Mutating a minibinder against an aminoglycoside acetyltransferase

The starting design was a 78-residue minibinder, a short N-terminal strand followed by helices, and it had no well-defined position on its target, aminoglycoside N(6')-acetyltransferase type 1 from the Terrabacteria group. All structures and binding changes here came from computation, and none was measured at the bench.

Target sequence: MSIVKADASNLKEWVQLSAKLFTDESFDELYKAYADFLITQKEIGFLYRRNNRSVAFINVSIRHDYVNGTDTSPVVFIEALYVLPQYRQQGIARELLSQAEQFAKESGVAQLASDCLLQNTNSELFHKSCGFEEKERVICFVKNVNRGFGLSESDE

Starting binder: MAIFRSRFGSLRMRAAHIALDDFARATGRTFEDLFGSDDDSALDEFLATADSDSERLAARRVFRYLRRQYRRRYLYRR

Each mutant was built on the best design so far and compared with it, and mutations always refer to the binder. The first, R5→Q/I18→T, changed the strand and first helix, where neither residue had an assignable partner. Predicted affinity decreased. The binder still could not be placed reliably, so contacts offered no explanation.

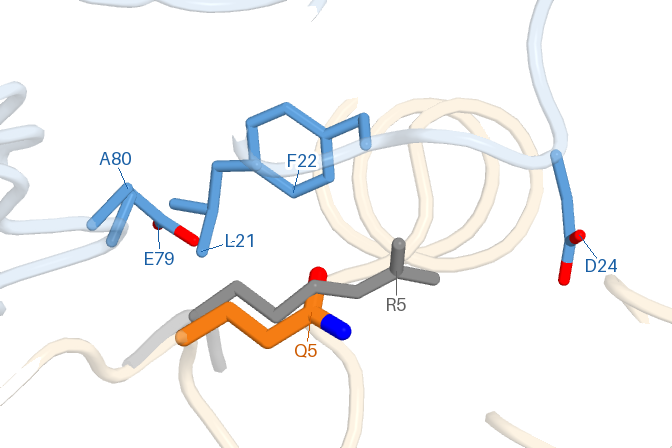
R5→Q near target L21, F22 and D24, with the old side chain gray, the new one orange and target residues blue. Dashes in these pictures mark polar contacts in a single prediction; the text counts only contacts that most of the models share.

L11→E/Q69→R put charges into the first and fourth helices, again at positions without known contacts. The modelled hold on the target was looser, and the placement remained uncertain.

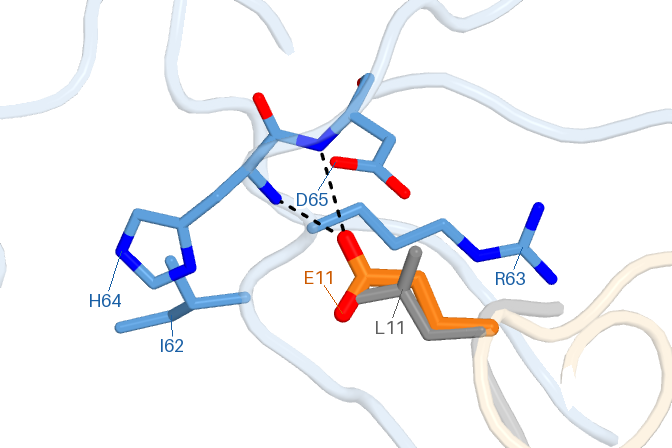
L11→E near target I62, R63, H64 and D65, with the old binder laid onto the new pose.

A2→E/I18→H replaced two nonpolar residues of the still unplaced binder, one just before the strand and one in the first helix. The calculations indicated that this favored complex formation, and both were carried forward. A pose now emerged. E2 paired backbones with target V83, lay against target R88 and A93, and hydrogen-bonded to the backbone of target Q89. H18 rested on target K42 and E43, hydrogen-bonding to the latter. Two separate polar anchors may have fixed the orientation.

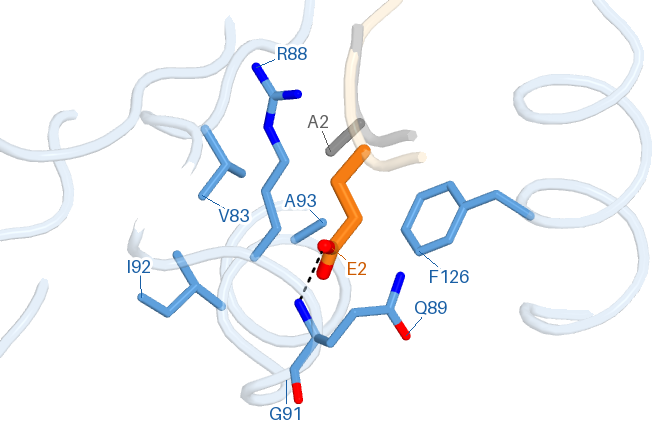
A2→E with target V83, R88, Q89 and A93.

In R7→T/L66→V, the loop arginine had reached target D115 only through a backbone hydrogen bond, while the fourth-helix leucine leaned on target Y66. The predicted result was far better, and the pair was kept. T7 retained the backbone bond and added another to D115, plausibly because a short hydroxyl side chain sits within easy reach of that carboxylate. V66 stayed on the tyrosine. Binder S6 and R73 also gained hydrogen bonds, to target E79 and the G69 backbone respectively, so the benefit may have been spread widely.

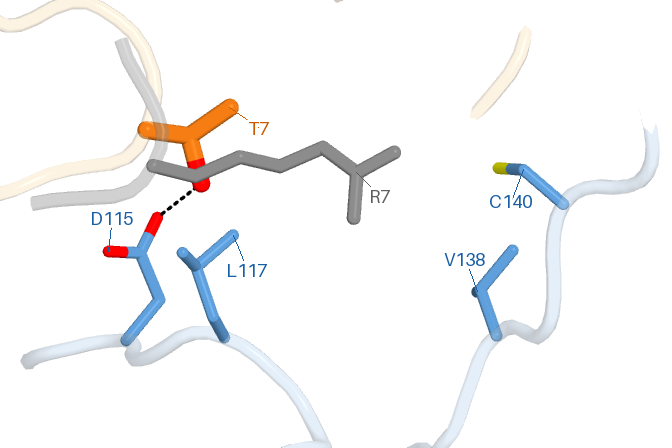
R7→T with target D115, L117 and V138.

F31→Y/R64→H altered a second-helix ring nestled among target H64, D65, Y66 and S73, and a fourth-helix arginine touching target E156. These substitutions sharply reduced predicted affinity. Y31 kept only target H64 and Y66, and the new histidine found no lasting partner. The added hydroxyl may have crowded that target loop.

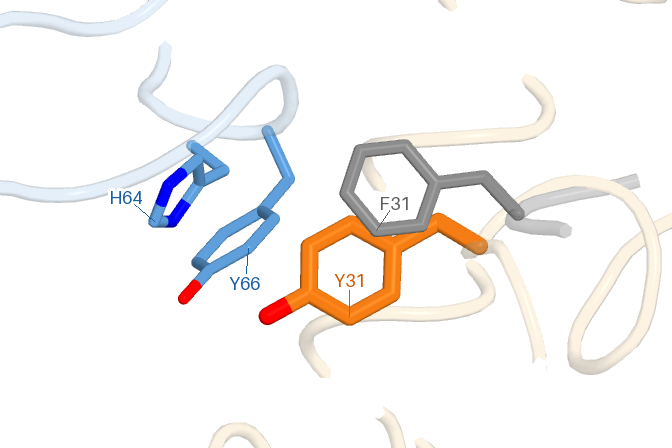
F31→Y with target H64 and Y66, the old binder laid onto the new pose.

Next came R14→F/R68→Y. In the first helix, R14 lay on target F22, hydrogen-bonded to target Y34 and formed a salt bridge with target E43; R68 bonded to the backbone of target E156. Binding was expected to fall steeply. F14 preserved only the F22 contact and Y68 had no stable one. A phenyl ring can supply neither of R14's polar interactions, which likely contributed.

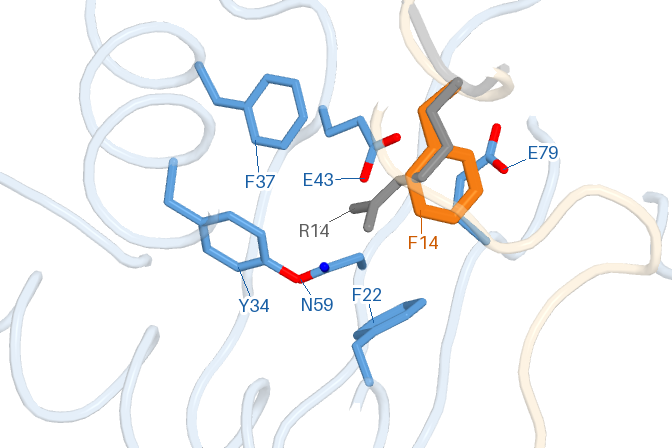
R14→F with target F22, Y34 and E43.

E2→F/Y70→R replaced the glutamate anchored at target V83 and Q89, along with a fourth-helix tyrosine resting on target Y66. Computed affinity dropped greatly. The binder lost its defined pose, perhaps because contacts at both ends of the interface were disturbed at once.

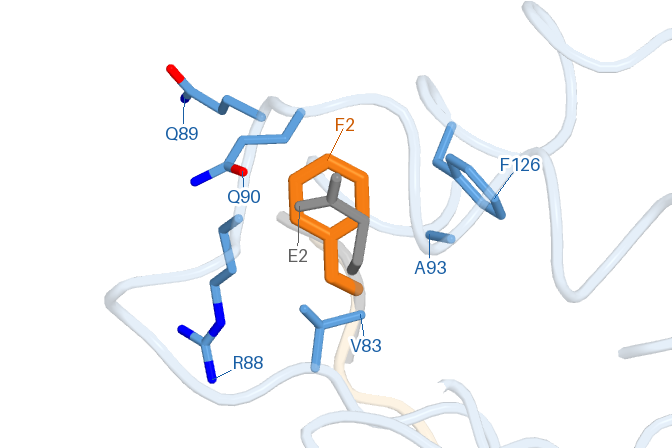
E2→F with target V83, R88, Q89 and A93.

F4→L/D21→E followed. The strand's F4 paired backbones with target L81 and packed among target I78, L81, S123 and H127. The first helix's D21 touched target R63 and hydrogen-bonded to target H64, but lay close to the like-charged target D65. The predicted grip was much looser. L4 kept the pairing and traded I78 for F126, while E21 left R63 and still faced D65. Lengthening the acid may have strained this spot without relieving the repulsion.

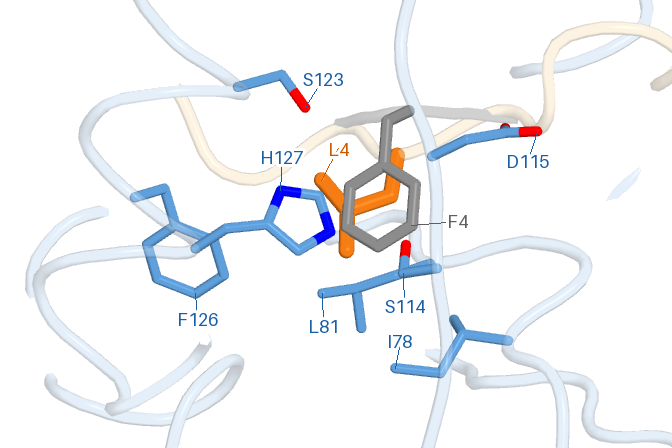
F4→L with target I78, L81, S123, F126 and H127.

D22→W/R68→Y changed the first-helix aspartate salt-bridged to target K42 and the arginine bonded to target E156. In the calculations, this disfavored the complex. Neither aromatic residue engaged the target consistently, so two polar interactions had apparently been given up for little return.

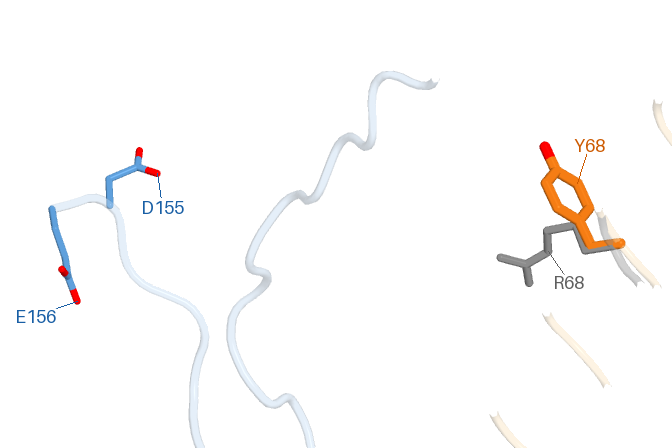
R68→Y with target D155 and E156.

E2→S/H18→D changed both the anchor at target V83 and Q89 and the histidine that now hydrogen-bonded to target E43 and R63. The prediction was far worse. No reliable pose survived. Serine is probably too short to reach as glutamate did, and aspartate would bring a negative charge toward target E43.

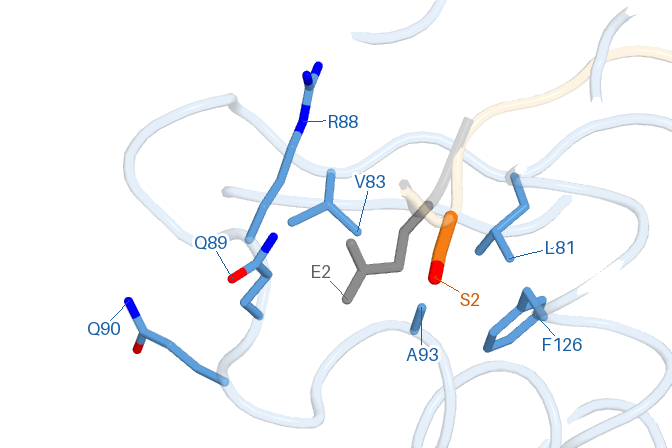
E2→S with target V83, R88, Q89 and A93.

In H17→E/F31→Y, the first-helix histidine had hydrogen-bonded to target R63 and D65, and the phenylalanine had sat against the target's H64 to Y66 loop. Predicted affinity was greatly reduced. E17 gained a salt bridge with R63 but approached target E79, a likely repulsion. Y31 again touched less of the loop, and binder L20, A24 and F35 lost contacts there too.

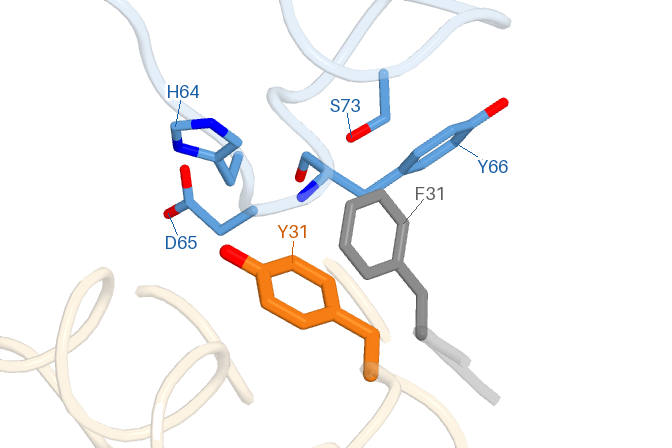
F31→Y with target H64, D65, Y66 and S73.

R64→Q/Y70→F changed the residues touching target E156 and Y66, respectively. Binding was expected to decrease. F70 still lay on the tyrosine, whereas Q64 had no persistent contact. As with histidine earlier, losing the long, positive side chain near the target's acidic tail may have mattered.

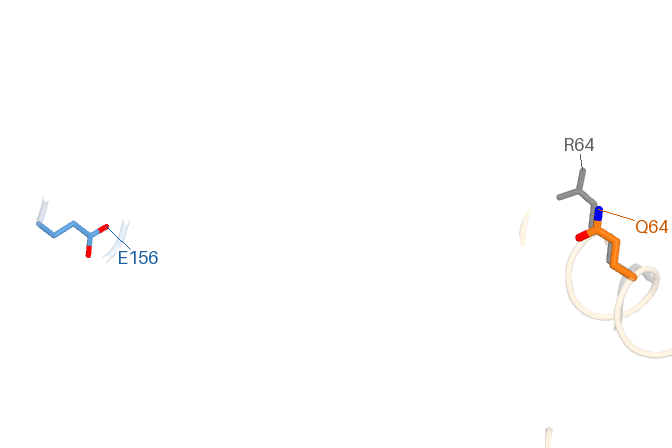
R64→Q with target E156.

E2→S/D21→Y revisited the anchor at target V83 and Q89 and the aspartate beside target H64 and D65. Modelled affinity fell a long way. S2 lost the backbone pairing and touched only target F126. Y21 removed the charge conflict and hydrogen-bonded to D65, but gave up the bonds to H64. The lost anchor may have outweighed any relief, or the ring may have been too bulky.

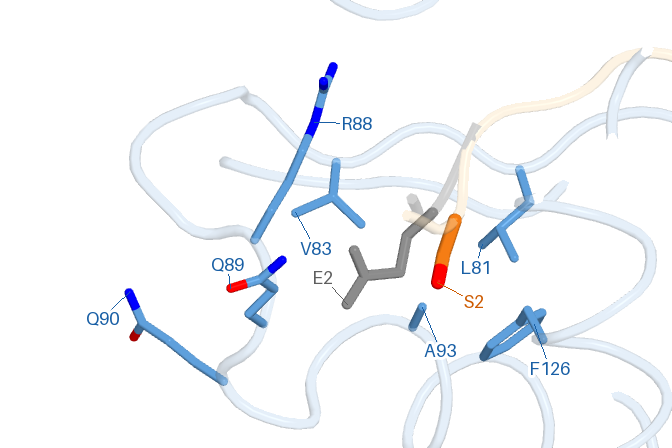
E2→S with target V83, R88, Q89 and F126.

R5→F/H18→R replaced a strand arginine that lay on target L21 and F22 and salt-bridged target D24, plus the histidine bonded to target E43 and R63. The computed hold was far weaker. R18 made a salt bridge with E43, but F5 moved to target L81, S123 and F126, the site F4 had used. This suggests that the strand had slipped out of register.

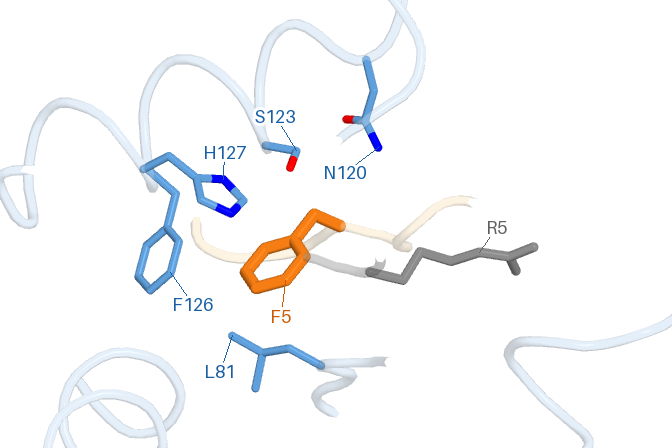
R5→F with target L81, S123 and F126, the old binder laid onto the new pose.

D21→S/F31→H changed two residues facing one target loop: the aspartate bonded to H64 near D65, and the ring packed along H64 to Y66. The calculations favored this complex, and it became the best design so far. S21 hydrogen-bonded to the backbones of target I62 and H64, with no charge to oppose D65. H31 stayed against D65 and Y66 and added a bond to the H64 backbone. Compact hydrogen-bonding side chains seem to suit this exposed backbone, though the two contributions could not be separated.

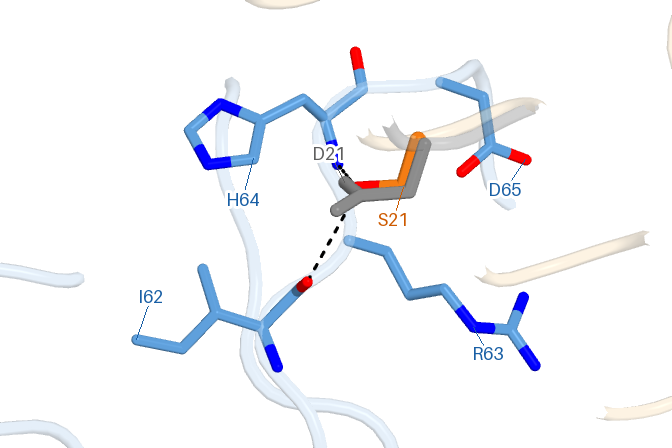
D21→S with target I62, R63, H64 and D65.

F4→V/R25→A shrank the strand residue packed at target I78 and L81 and a first-helix arginine lying on target H64. The predicted call was essentially no difference, and neither was adopted. V4 kept the backbone pairing and much of the packing, and A25 still touched H64. Position 4 apparently did not need a ring, which hints that E21 was the costlier partner of the earlier leucine.

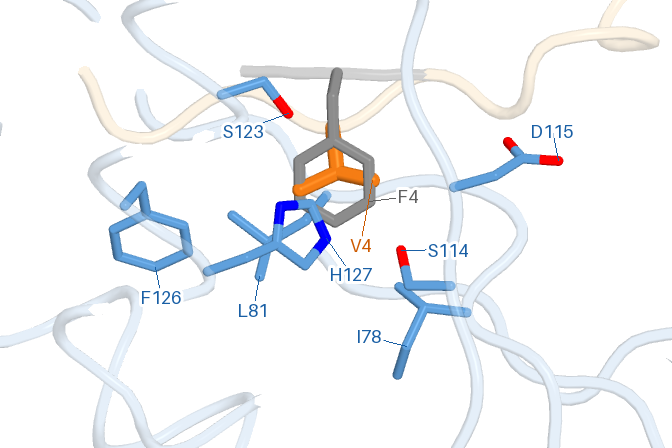
F4→V with target I78, L81, F126 and H127.

R29→L/Y74→F changed a loop arginine with no regular target partner and a fourth-helix tyrosine against target Y66. The pair was about neutral for predicted affinity and was not kept. L29 remained unengaged and F74 kept the contact, suggesting that the hydroxyl added little.

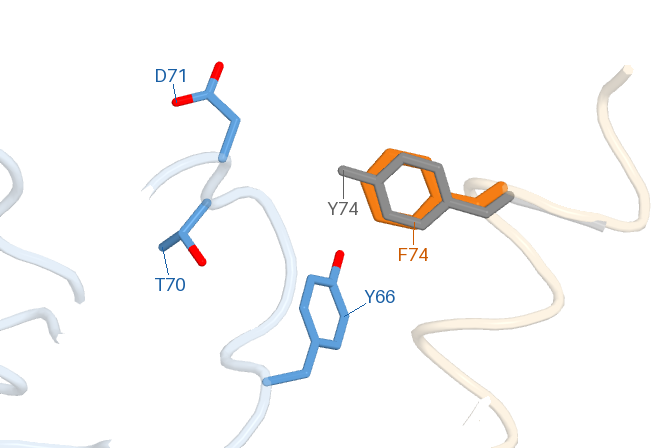
Y74→F with target Y66, T70 and D71.

The best design overall carried A2→E/R7→T/I18→H/D21→S/F31→H/L66→V. It had a confidently modelled interface and was predicted to bind far better than the start.

Final binder: MEIFRSTFGSLRMRAAHHALSDFARATGRTHEDLFGSDDDSALDEFLATADSDSERLAARRVFRYVRRQYRRRYLYRR

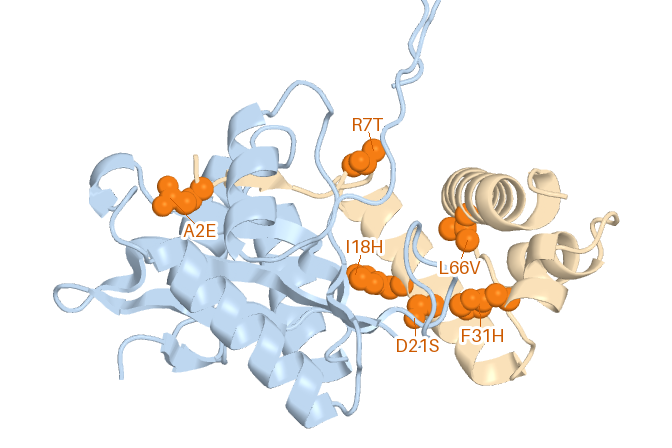
The whole final complex, with the target pale blue, the binder pale orange and side chains that differ from the start as orange spheres.

Since mutations always came in pairs, preferences at single positions remain inferences. The predictions favor a binder strand paired with the target's E79 to V83 stretch, with glutamate at 2, a hydrophobic residue at 4, arginine at 5 facing target D24, and threonine at 7 bonded to target D115. Along the first helix they favor polar partners for target K42, E43 and R63: arginine at 14, histidines at 17 and 18, and aspartate at 22. At the target's I62 to Y66 loop they favor serine at 21 and histidine at 31 to meet the backbone, with binder F35, V66 and rings at 70 and 74 packed around target Y66.

The models argue against replacing binder E2, placing acids near target E43, D65 or E79, putting tyrosine at 31, and trading charged contacts, including those of binder R64 and R68, for aromatic or neutral side chains. Binder positions 25 and 29 appear more forgiving.